# A helical minibinder against a bacterial acyltransferase

The target is a bacterial acyltransferase, or possibly one domain of it. The site is a helical surface where aromatic side chains and isoleucines lie alongside a glutamate and lysines.

Target sequence: MSIFRKIIFEFNKIYYPWKIRKTAKFYRGKLYVGGKSYVTGNTILGDNVCFNGMAISGKGEVNIGDNFHSGPGCQIITSFHNYEGNAIPYDDTFIDKDVIIGDNVWLGNNVIILGGVTIGEGAIIQAGSVVCKNIPPYAIAGGHPAISFKYRDKDHYNKLKKEERFH

The starting binder, 71 residues long: DEELAEQFRVLVDYLKVNPEFRDQFFDILPSTKTNQETASKFLKLINNDKGLTPEQRDDLQKFIIKAYGSQ

A model of the two together, with the target as the first chain:
């Protein structure tokens, strides 16, 4: 029933911000959740964060700056089985790696971020990308693995930032 | 079920406008181990809330009973 789905959608927009605020290590301000999203007890959130469908997992610290936006289907994965240990395909040990995301970053739909990366301020990650390495500030990156292929116009970006024109 | 959807709408609308009730409502979910315990706590919260109209209270009670009463 489409009416029942609309009510569940509205419920989720109340419940998931509550759940995330209860779970996160720290949050600074406003949080909007447009689709089911999950964080960890090692997650740090800035102001005006928007998750339209984000799943954060593992024991690594995830630090997300201000005005962050994600599309649906995004993941941040911070813990991995150790494939260089004493068993195949991996042993009983884990490798945990942190993620740092600067201010004003936008993730397209279905972006995966692996532990150990820094995504610089103002970066845009194209839909469907897997981020395995650091992304410079203002970069537009895409692919699997994600590679920077373009940059924002810094003068235009800095003008909007100075005028505080955040969505 | 059209009636169930309307009862759920009443709950969602009240959760939107009453932050204190909302926090108490959501805090019940991790605090319980059984559907019976959950339903009991929700019904107690609903019965004691001073902001609900008689119609809203009836709708929320019916919703909780339907949601937790069939298991």
């Amino acid at each position: 029933m489409s009416i029942f789905r609309k009510i569940i959608f509205e419920f989720n927009k109340i419940y998931y911000p509550w759940k995330i605020r209860k779970t996160a290590k720290f949050y600074r301000g406003k949080l909007y959740v447009g689709g089911k999203s999950y964080v960890t007890g090692n997650t740090i959130l800035g102001d005006n964060v928007c998750f339209n469908g984000m799943a954060i997992s593992g024991k690594g610290e995830v630090n997300i700056g201000d005005n962050f936006h994600s599309g649906p289907g995004c993941q941040i994965i911070t813990s991995f089985h150790n494939y260089e240990g004493n068993a195949i395909p991996y042993d009983d040990t884990f490798i945990d790696k942190d993620v740092i995301i600067g201010d004003n970053v936008w993730l397209g739909n279905n972006v995966i971020i692996l532990g150990g990366v820094t995504i610089g301020e103002g970066a845009i990650i194209q839909a469907g990308s897997v981020v395995c390495k650091n992304i410079p500030p203002y970069a537009i990156a895409g692919g699997h693995p994600a590679i920077s292929f373009k940059y924002r116009d810094k003068d235009h970006y800095n003008k909007l930032k100075k005028e505080e024109r955040f969505h | 079920d059209e009636e169930l959807a309307e009862q759920f709408r009443v709950l969602v609308d009240y959760l939107k406008v009453n932050p204190e009730f909302r926090d108490q409502f959501f805090d019940i979910l991790p605090s319980t181990k059984t559907n019976q315990e959950t339903a009991s706590k929700f019904l107690k919260l609903i019965n004691n809330d001073k902001g609900l109209t008689p119609e809203q209270r009836d709708d929320l009670q019916k919703f909780i009973i339907k949601a937790y009463g069939s298991q």

All structures here are computer models, and every effect on binding is predicted by scoring their interfaces, with nothing measured.

At the start, the binder's first helix lies against target Phe4, Ile7, Ile8, Glu10, Phe11 and Ile14. Its second helix shares target Phe11 and Ile14 and continues over Tyr15 and Trp18 to Lys22. Each variant is made from the best design so far, the template, and compared with it.

## 1. Phe8Tyr and Leu29Lys

Together, Phe8Tyr and Leu29Lys are predicted to impair binding severely. Binder Phe8, on the first helix, nestles among target Phe4, Ile7, Ile8 and Phe11, while Leu29, on the second, only grazes target Tyr15. The variant cannot be placed reliably on the target, so its contacts are unknown. A hydroxyl in that greasy patch could be costly, but its effect cannot be separated from the lysine's, and both changes are dropped.

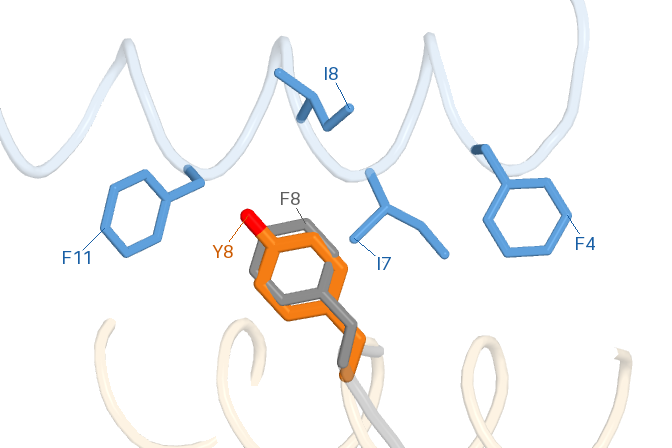
Phe8Tyr, with the old side chain in gray, the new one in orange, and target Phe4, Ile7, Ile8 and Phe11 in blue. Here and below, any dashes link polar atoms that lie close in one sampled model; the text goes by what most predictions agree on, which may be fewer bonds.

## 2. Arg9Gln

Arg9Gln is expected to enhance affinity, and the variant becomes the template. The arginine, on the first helix, rests against target Ile7 and forms a salt bridge with target Glu10. Glutamine keeps the Ile7 contact and gives up the bridge. The contacts alone do not explain the gain, though a neutral side chain may cost less to strip of water here.

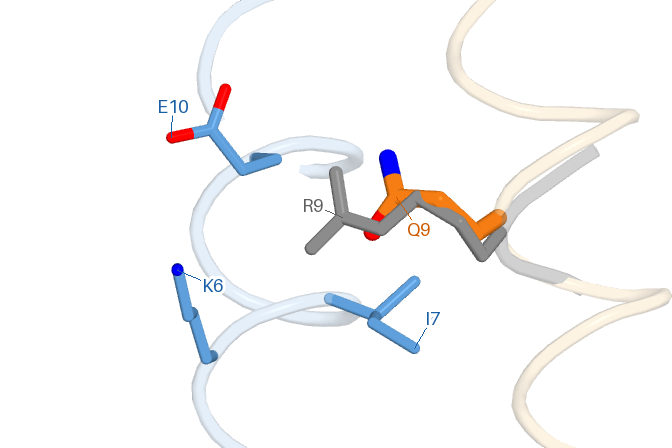
Arg9Gln beside target Lys6, Ile7 and Glu10.

## 3. Asp23Lys

With Asp23Lys, predicted binding is much weaker. In the template, this second-helix aspartate makes a hydrogen bond to target Trp18; the variant yields no trustworthy complex. Lysine cannot accept a hydrogen bond from the indole, and it brings positive charge toward target Lys22, so either effect could contribute. Asp23 stays.

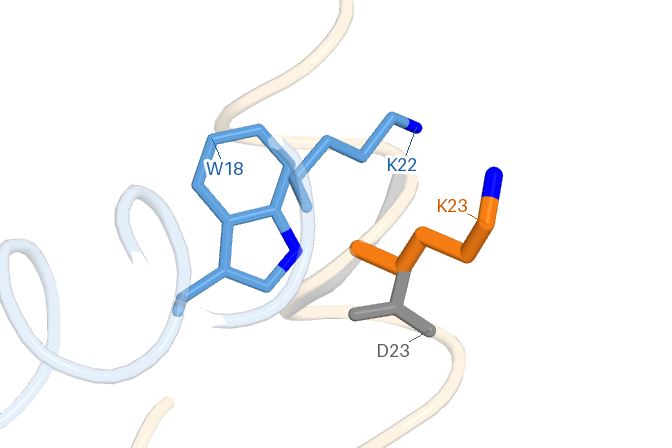
Asp23Lys laid onto the template's pose, with target Trp18 and Lys22.

## 4. Lys16Arg and Phe26Ile

The variant carrying Lys16Arg and Phe26Ile is far inferior by the score and is set aside. Binder Lys16 pairs with target Glu10 and leans on Ile14, while binder Phe26 sits among target Phe11, Ile14, Tyr15 and Trp18. No dependable binding mode emerges after the changes. Arginine preserves the charge, whereas isoleucine replaces a broad ring with a short branched group, so Phe26Ile is the likelier cause, although this pair cannot establish that.

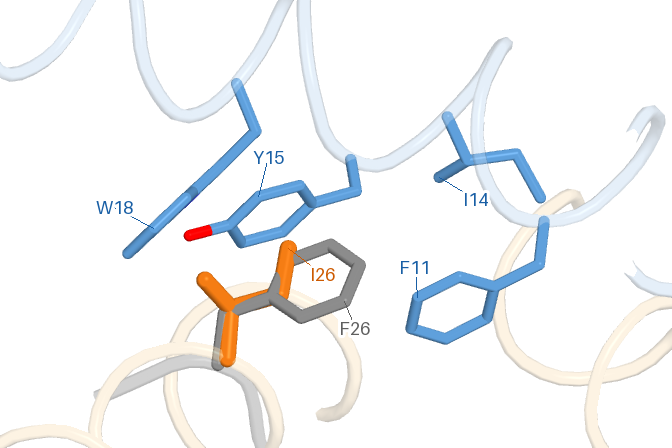
Phe26Ile superimposed on the template's pose, among target Phe11, Ile14, Tyr15 and Trp18.

## 5. Ser70Asn

Ser70Asn leaves predicted binding about the same. The position lies in the binder's C-terminal tail, where neither side chain keeps in touch with the target. Elsewhere, binder Leu15 picks up a contact with target Ile14, to no evident benefit, and the template keeps its serine.

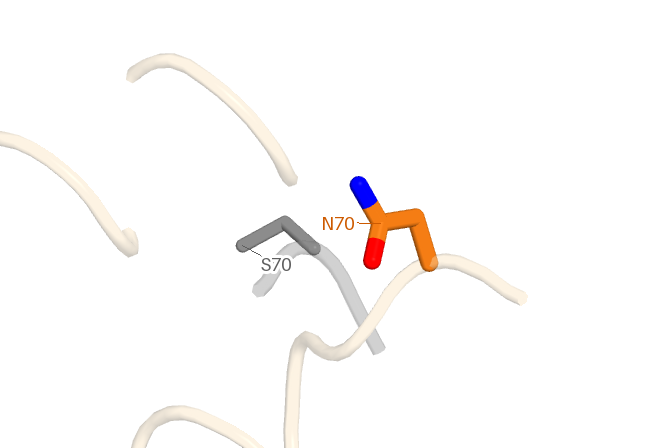
Ser70Asn, with the old binder laid onto the new pose and no target residue near enough to draw.

## 6. Phe8Glu and Asp27Gly

Combining Phe8Glu with Asp27Gly is expected to reduce affinity greatly. The first change puts a carboxylate where the ring met target Phe4, Ile7, Ile8 and Phe11. The second removes a salt bridge to target Lys22 and puts a flexible glycine in the second helix. The variant's position on the target is uncertain. Burying a charge and loosening a helix are both plausible penalties, and neither change is kept.

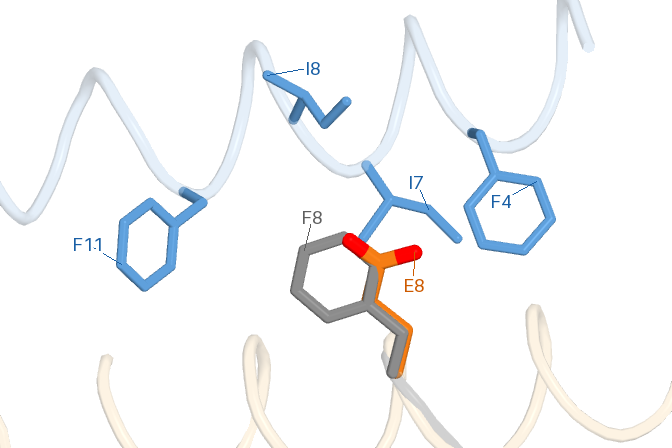
Phe8Glu laid onto the template's pose, with target Phe4, Ile7, Ile8 and Phe11.

## 7. Asp27Thr

Asp27Thr is predicted to improve binding and is carried forward. The aspartate's salt bridge with target Lys22 goes, and the threonine only brushes target Trp18. However, binder Asp23, one helical turn away, now pairs with that lysine. One reading is that the neighbouring aspartates were redundant, so removing one eases their mutual repulsion while the lysine still has a partner.

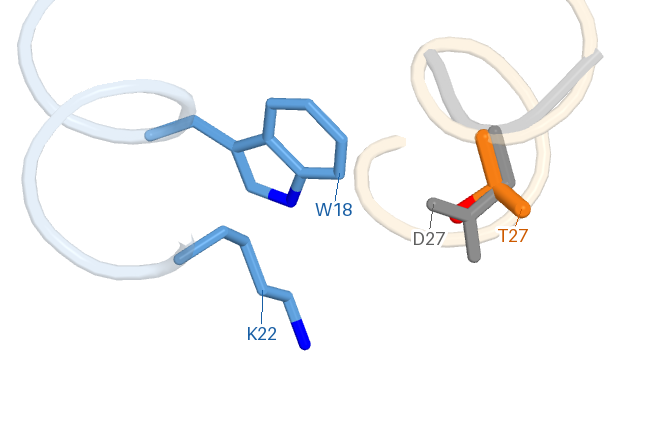
Asp27Thr near target Trp18 and Lys22.

## 8. Lys16Leu

Predicted binding is far weaker with Lys16Leu. Leucine still lies against target Ile14, as the lysine does, but it cannot form the salt bridge to target Glu10. This suggests that the charge matters at this end of the first helix, perhaps especially because the template no longer has Arg9 to pair with that glutamate. Lys16 is retained.

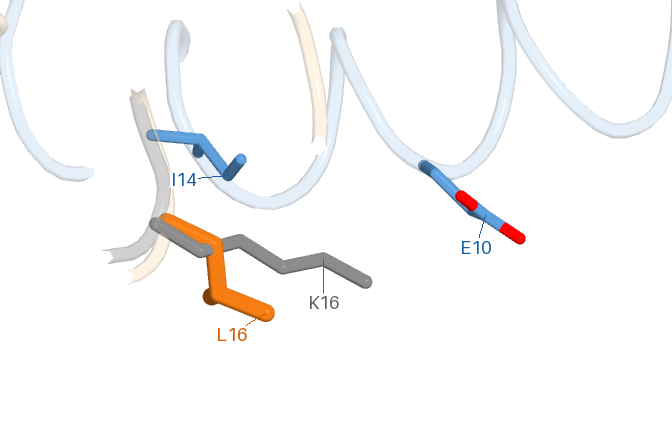
Lys16Leu with target Glu10 and Ile14.

## 9. Arg22Asp

Arg22Asp is predicted to impair binding sharply, so the template stands. Binder Arg22, on the second helix, lies against target Ile14, and with aspartate there the binder finds no convincing placement. Arginine's long side chain offers a nonpolar surface that a short carboxylate probably cannot replace. The charge reversal may also unsettle an already acidic stretch of the binder.

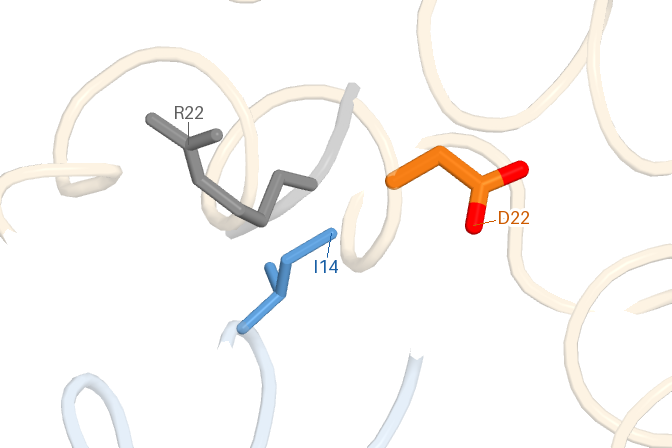
Arg22Asp next to target Ile14.

## 10. Gln9Val and Val12Leu

Gln9Val and Val12Leu together give a variant that is far inferior by the score. In the current template, Gln9 touches target Ile7 and also makes a hydrogen bond to Glu10, while binder Val12 fits between target Ile7, Glu10 and Phe11. The new complex is too uncertain to interpret. Valine at position 9 cannot make that hydrogen bond, and leucine at 12 may be too bulky, but their shares are unknown. Both are discarded.

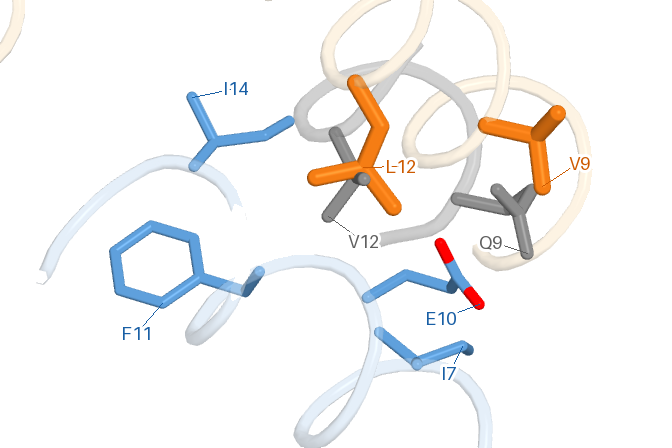
Val12Leu and Gln9Val with target Ile7, Glu10, Phe11 and Ile14.

## 11. Leu29Val

Leu29Val is expected to leave affinity essentially unchanged and is not adopted. The leucine now rests on target Tyr15, a contact the shorter valine does not sustain, while binder Ala5 gains one with target Ile3. Either the tyrosine contact contributes little or the two differences offset each other.

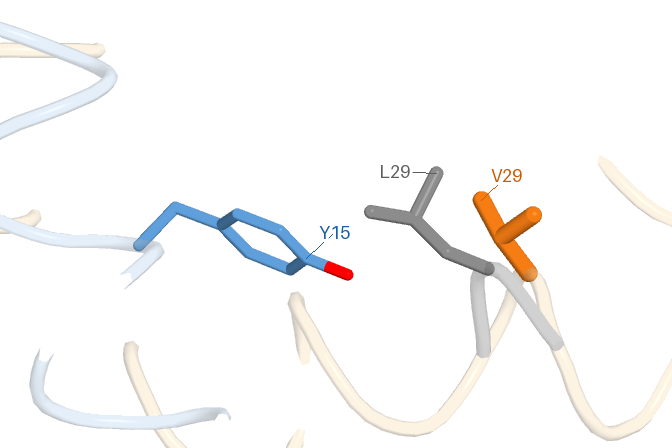
Leu29Val and target Tyr15.

## 12. Phe26Tyr

Phe26Tyr makes predicted binding much weaker. The phenylalanine is surrounded by target Phe11, Ile14, Tyr15 and Trp18, and the tyrosine variant has no well-defined position on the target. Since only a hydroxyl is added, the likely explanation is that this pocket lacks either the room or a polar partner for it. Phe26 remains.

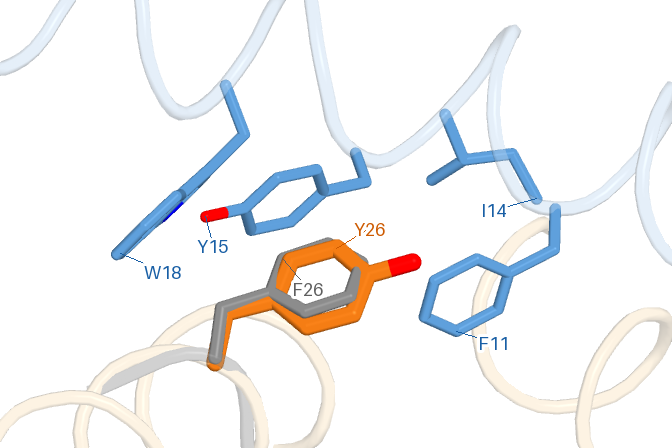
Phe26Tyr overlaid on the template's pose, with target Phe11, Ile14, Tyr15 and Trp18.

## 13. Pro30Asp and Asn48Lys

With Pro30Asp and Asn48Lys, predicted binding is stronger, and both changes enter the template. Pro30, on the second helix, has no lasting contact with the target. Aspartate there makes a hydrogen bond to target Tyr15, lies against Trp18 and Lys19, and forms a salt bridge with that lysine. Binder Leu29 also gains contact with target Phe11, while binder Asp23 loses its bridge to target Lys22.

Position 48, on the third helix, makes no persistent contact before or after. The new interactions point to Asp30, and removing a proline may also help the helix, but neither change is tested alone.

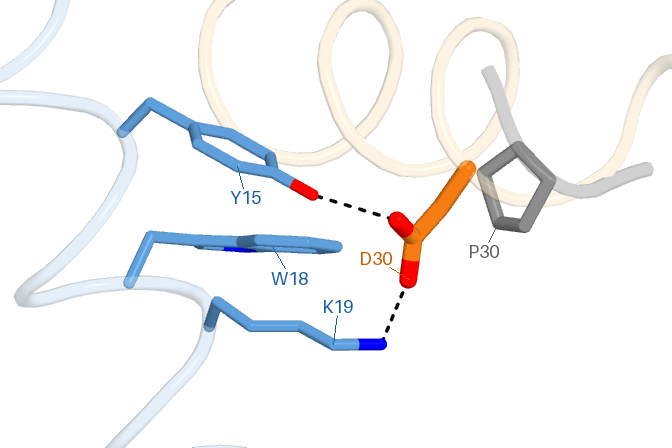
Pro30Asp with target Tyr15, Trp18 and Lys19.

## 14. Glu20Asp

Glu20Asp is about level with the template by the score, so the glutamate stays. Neither acid engages the target from this position early in the second helix. The bridge between binder Asp23 and target Lys22 reappears, and the flat outcome suggests that it adds little in this background.

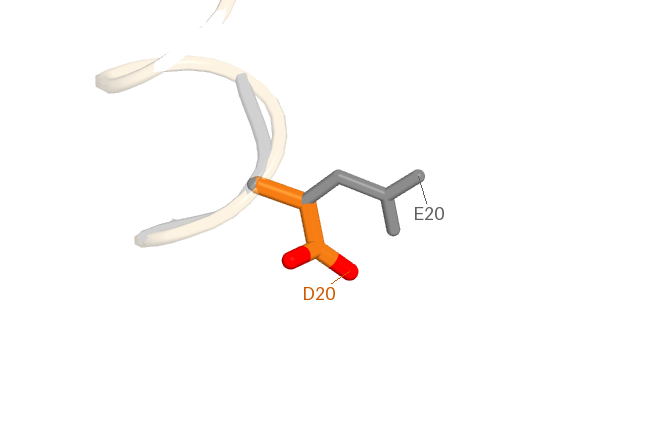
Glu20Asp, with no target residue close enough to be drawn.

## 15. Lys16Arg

On its own, Lys16Arg has no appreciable effect on predicted binding and is not carried forward. Arginine preserves the salt bridge to target Glu10 but loses the contact with Ile14, and binder Asp23 again pairs with target Lys22. This complements Lys16Leu, which keeps the packing, loses the charge and fares far worse: the positive charge appears to be what counts. It also strengthens the suspicion against Phe26Ile in variant 4, although the template has changed since.

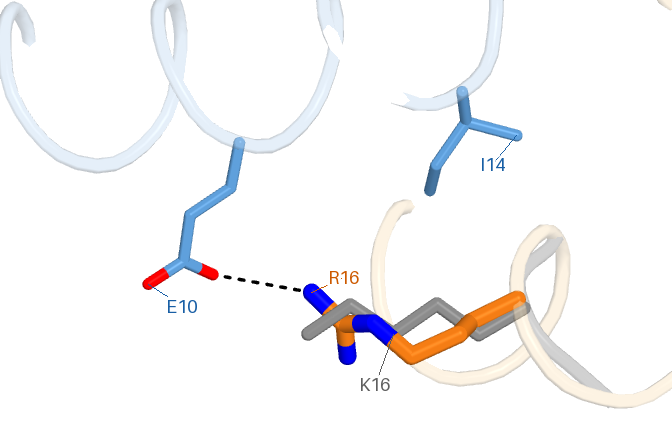
Lys16Arg beside target Glu10 and Ile14.

## 16. Phe8His

Phe8His is expected to reduce affinity steeply, and the phenylalanine is kept. Where Phe8 spans target Phe4, Ile7, Ile8 and Phe11, histidine holds only Ile7. Its neighbours suffer too: binder Ala5 loses target Phe4, and binder Gln9 loses both its contact with target Ile7 and its hydrogen bond to Glu10. A new contact between binder Leu15 and target Ile14 does not compensate. The smaller, more polar ring seems unable to seat this end of the helix.

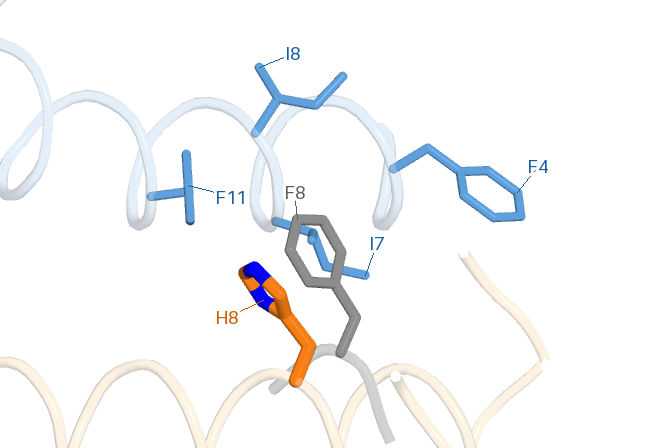
Phe8His among target Phe4, Ile7, Ile8 and Phe11.

## 17. Thr34Gly

Predicted binding is much the same after Thr34Gly. The residue sits in the loop following the second helix, and neither threonine nor glycine makes sustained contact with the target. The side chain appears dispensable to the interface, but removing it brings no advantage, so the template is unchanged.

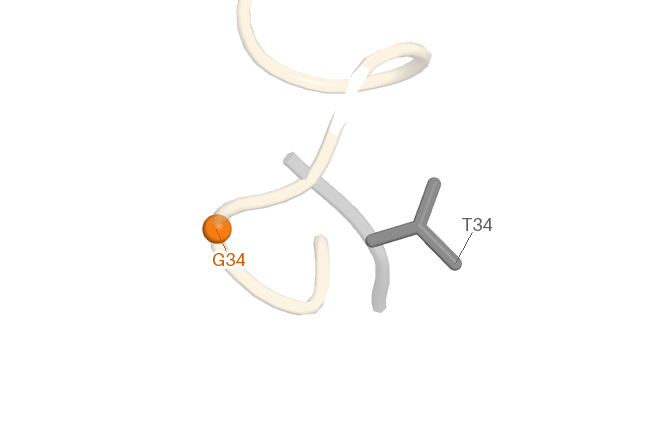
Thr34Gly, with the old binder superimposed on the new pose and no target residue within drawing range.

## 18. Phe26Tyr

Phe26Tyr, now made in the template containing Asp30 and Lys48, is again predicted to impair binding severely. Phe26 has the same target partners as before, Phe11, Ile14, Tyr15 and Trp18, and once more the tyrosine variant cannot be positioned with confidence. The added contacts of Asp30 apparently do not make up for a hydroxyl in this pocket, and the change is dropped.

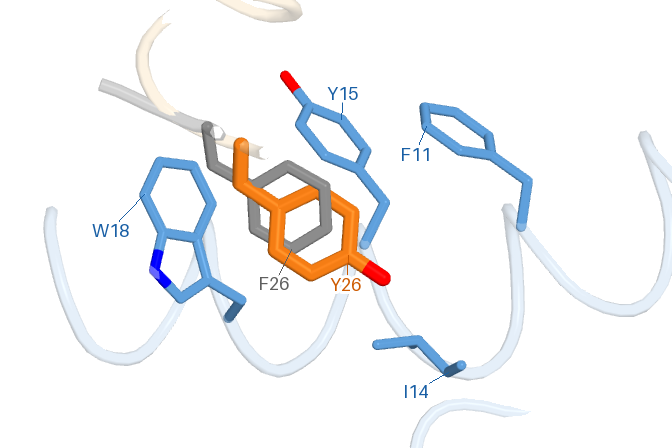
Phe26Tyr with target Phe11, Ile14, Tyr15 and Trp18.

## The final design

The best design is variant 13, which carries Arg9Gln, Asp27Thr, Pro30Asp and Asn48Lys. Its predicted binding is far stronger than that of the starting binder, and its interface is modelled with confidence.

Final sequence: DEELAEQFQVLVDYLKVNPEFRDQFFTILDSTKTNQETASKFLKLINKDKGLTPEQRDDLQKFIIKAYGSQ

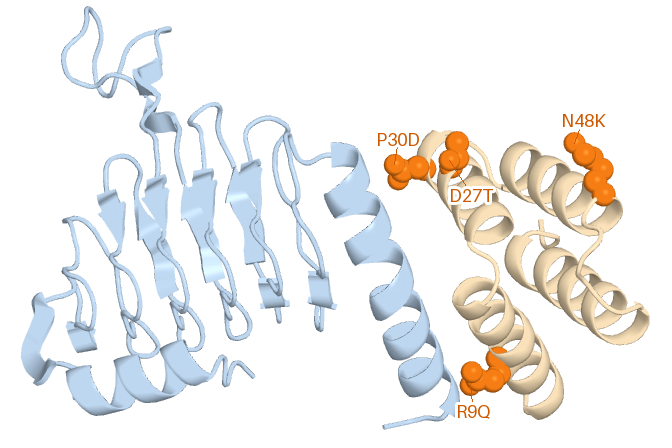
The whole final complex, with the target in pale blue, the binder in pale orange and the side chains that differ from the start as orange spheres.

## What this target wants from a binder

The predictions favor a hydrophobic core built on two binder phenylalanines. Phe8 covers target Phe4, Ile7, Ile8 and Phe11, and Phe26 covers target Phe11, Ile14, Tyr15 and Trp18. Binder Leu4, Ala5, Val12, Leu15, Phe25 and Leu29 fill in around them, and the long side chain of Arg22 lies against target Ile14.

Around that core, they favor polar residues matched to the local charge. Target Glu10 is best served by a positive residue at binder position 16, lysine or arginine, with glutamine preferred to arginine at 9. Toward target Trp18, Lys19 and Lys22, the favored binder has aspartates at 23 and 30 and threonine at 27, though Asp30 is only tested together with Lys48. An extra salt bridge does not automatically improve predicted binding.

The predictions argue against making either phenylalanine more polar, removing the charge at binder position 16, or reversing it at 22 or 23. Isoleucine at 26, leucine at 12, valine at 9, glycine at 27 and lysine at 29 warrant caution, but each appears only in a paired change. Single changes away from the interface, at binder positions 20, 34 and 70, leave predicted binding about where it was.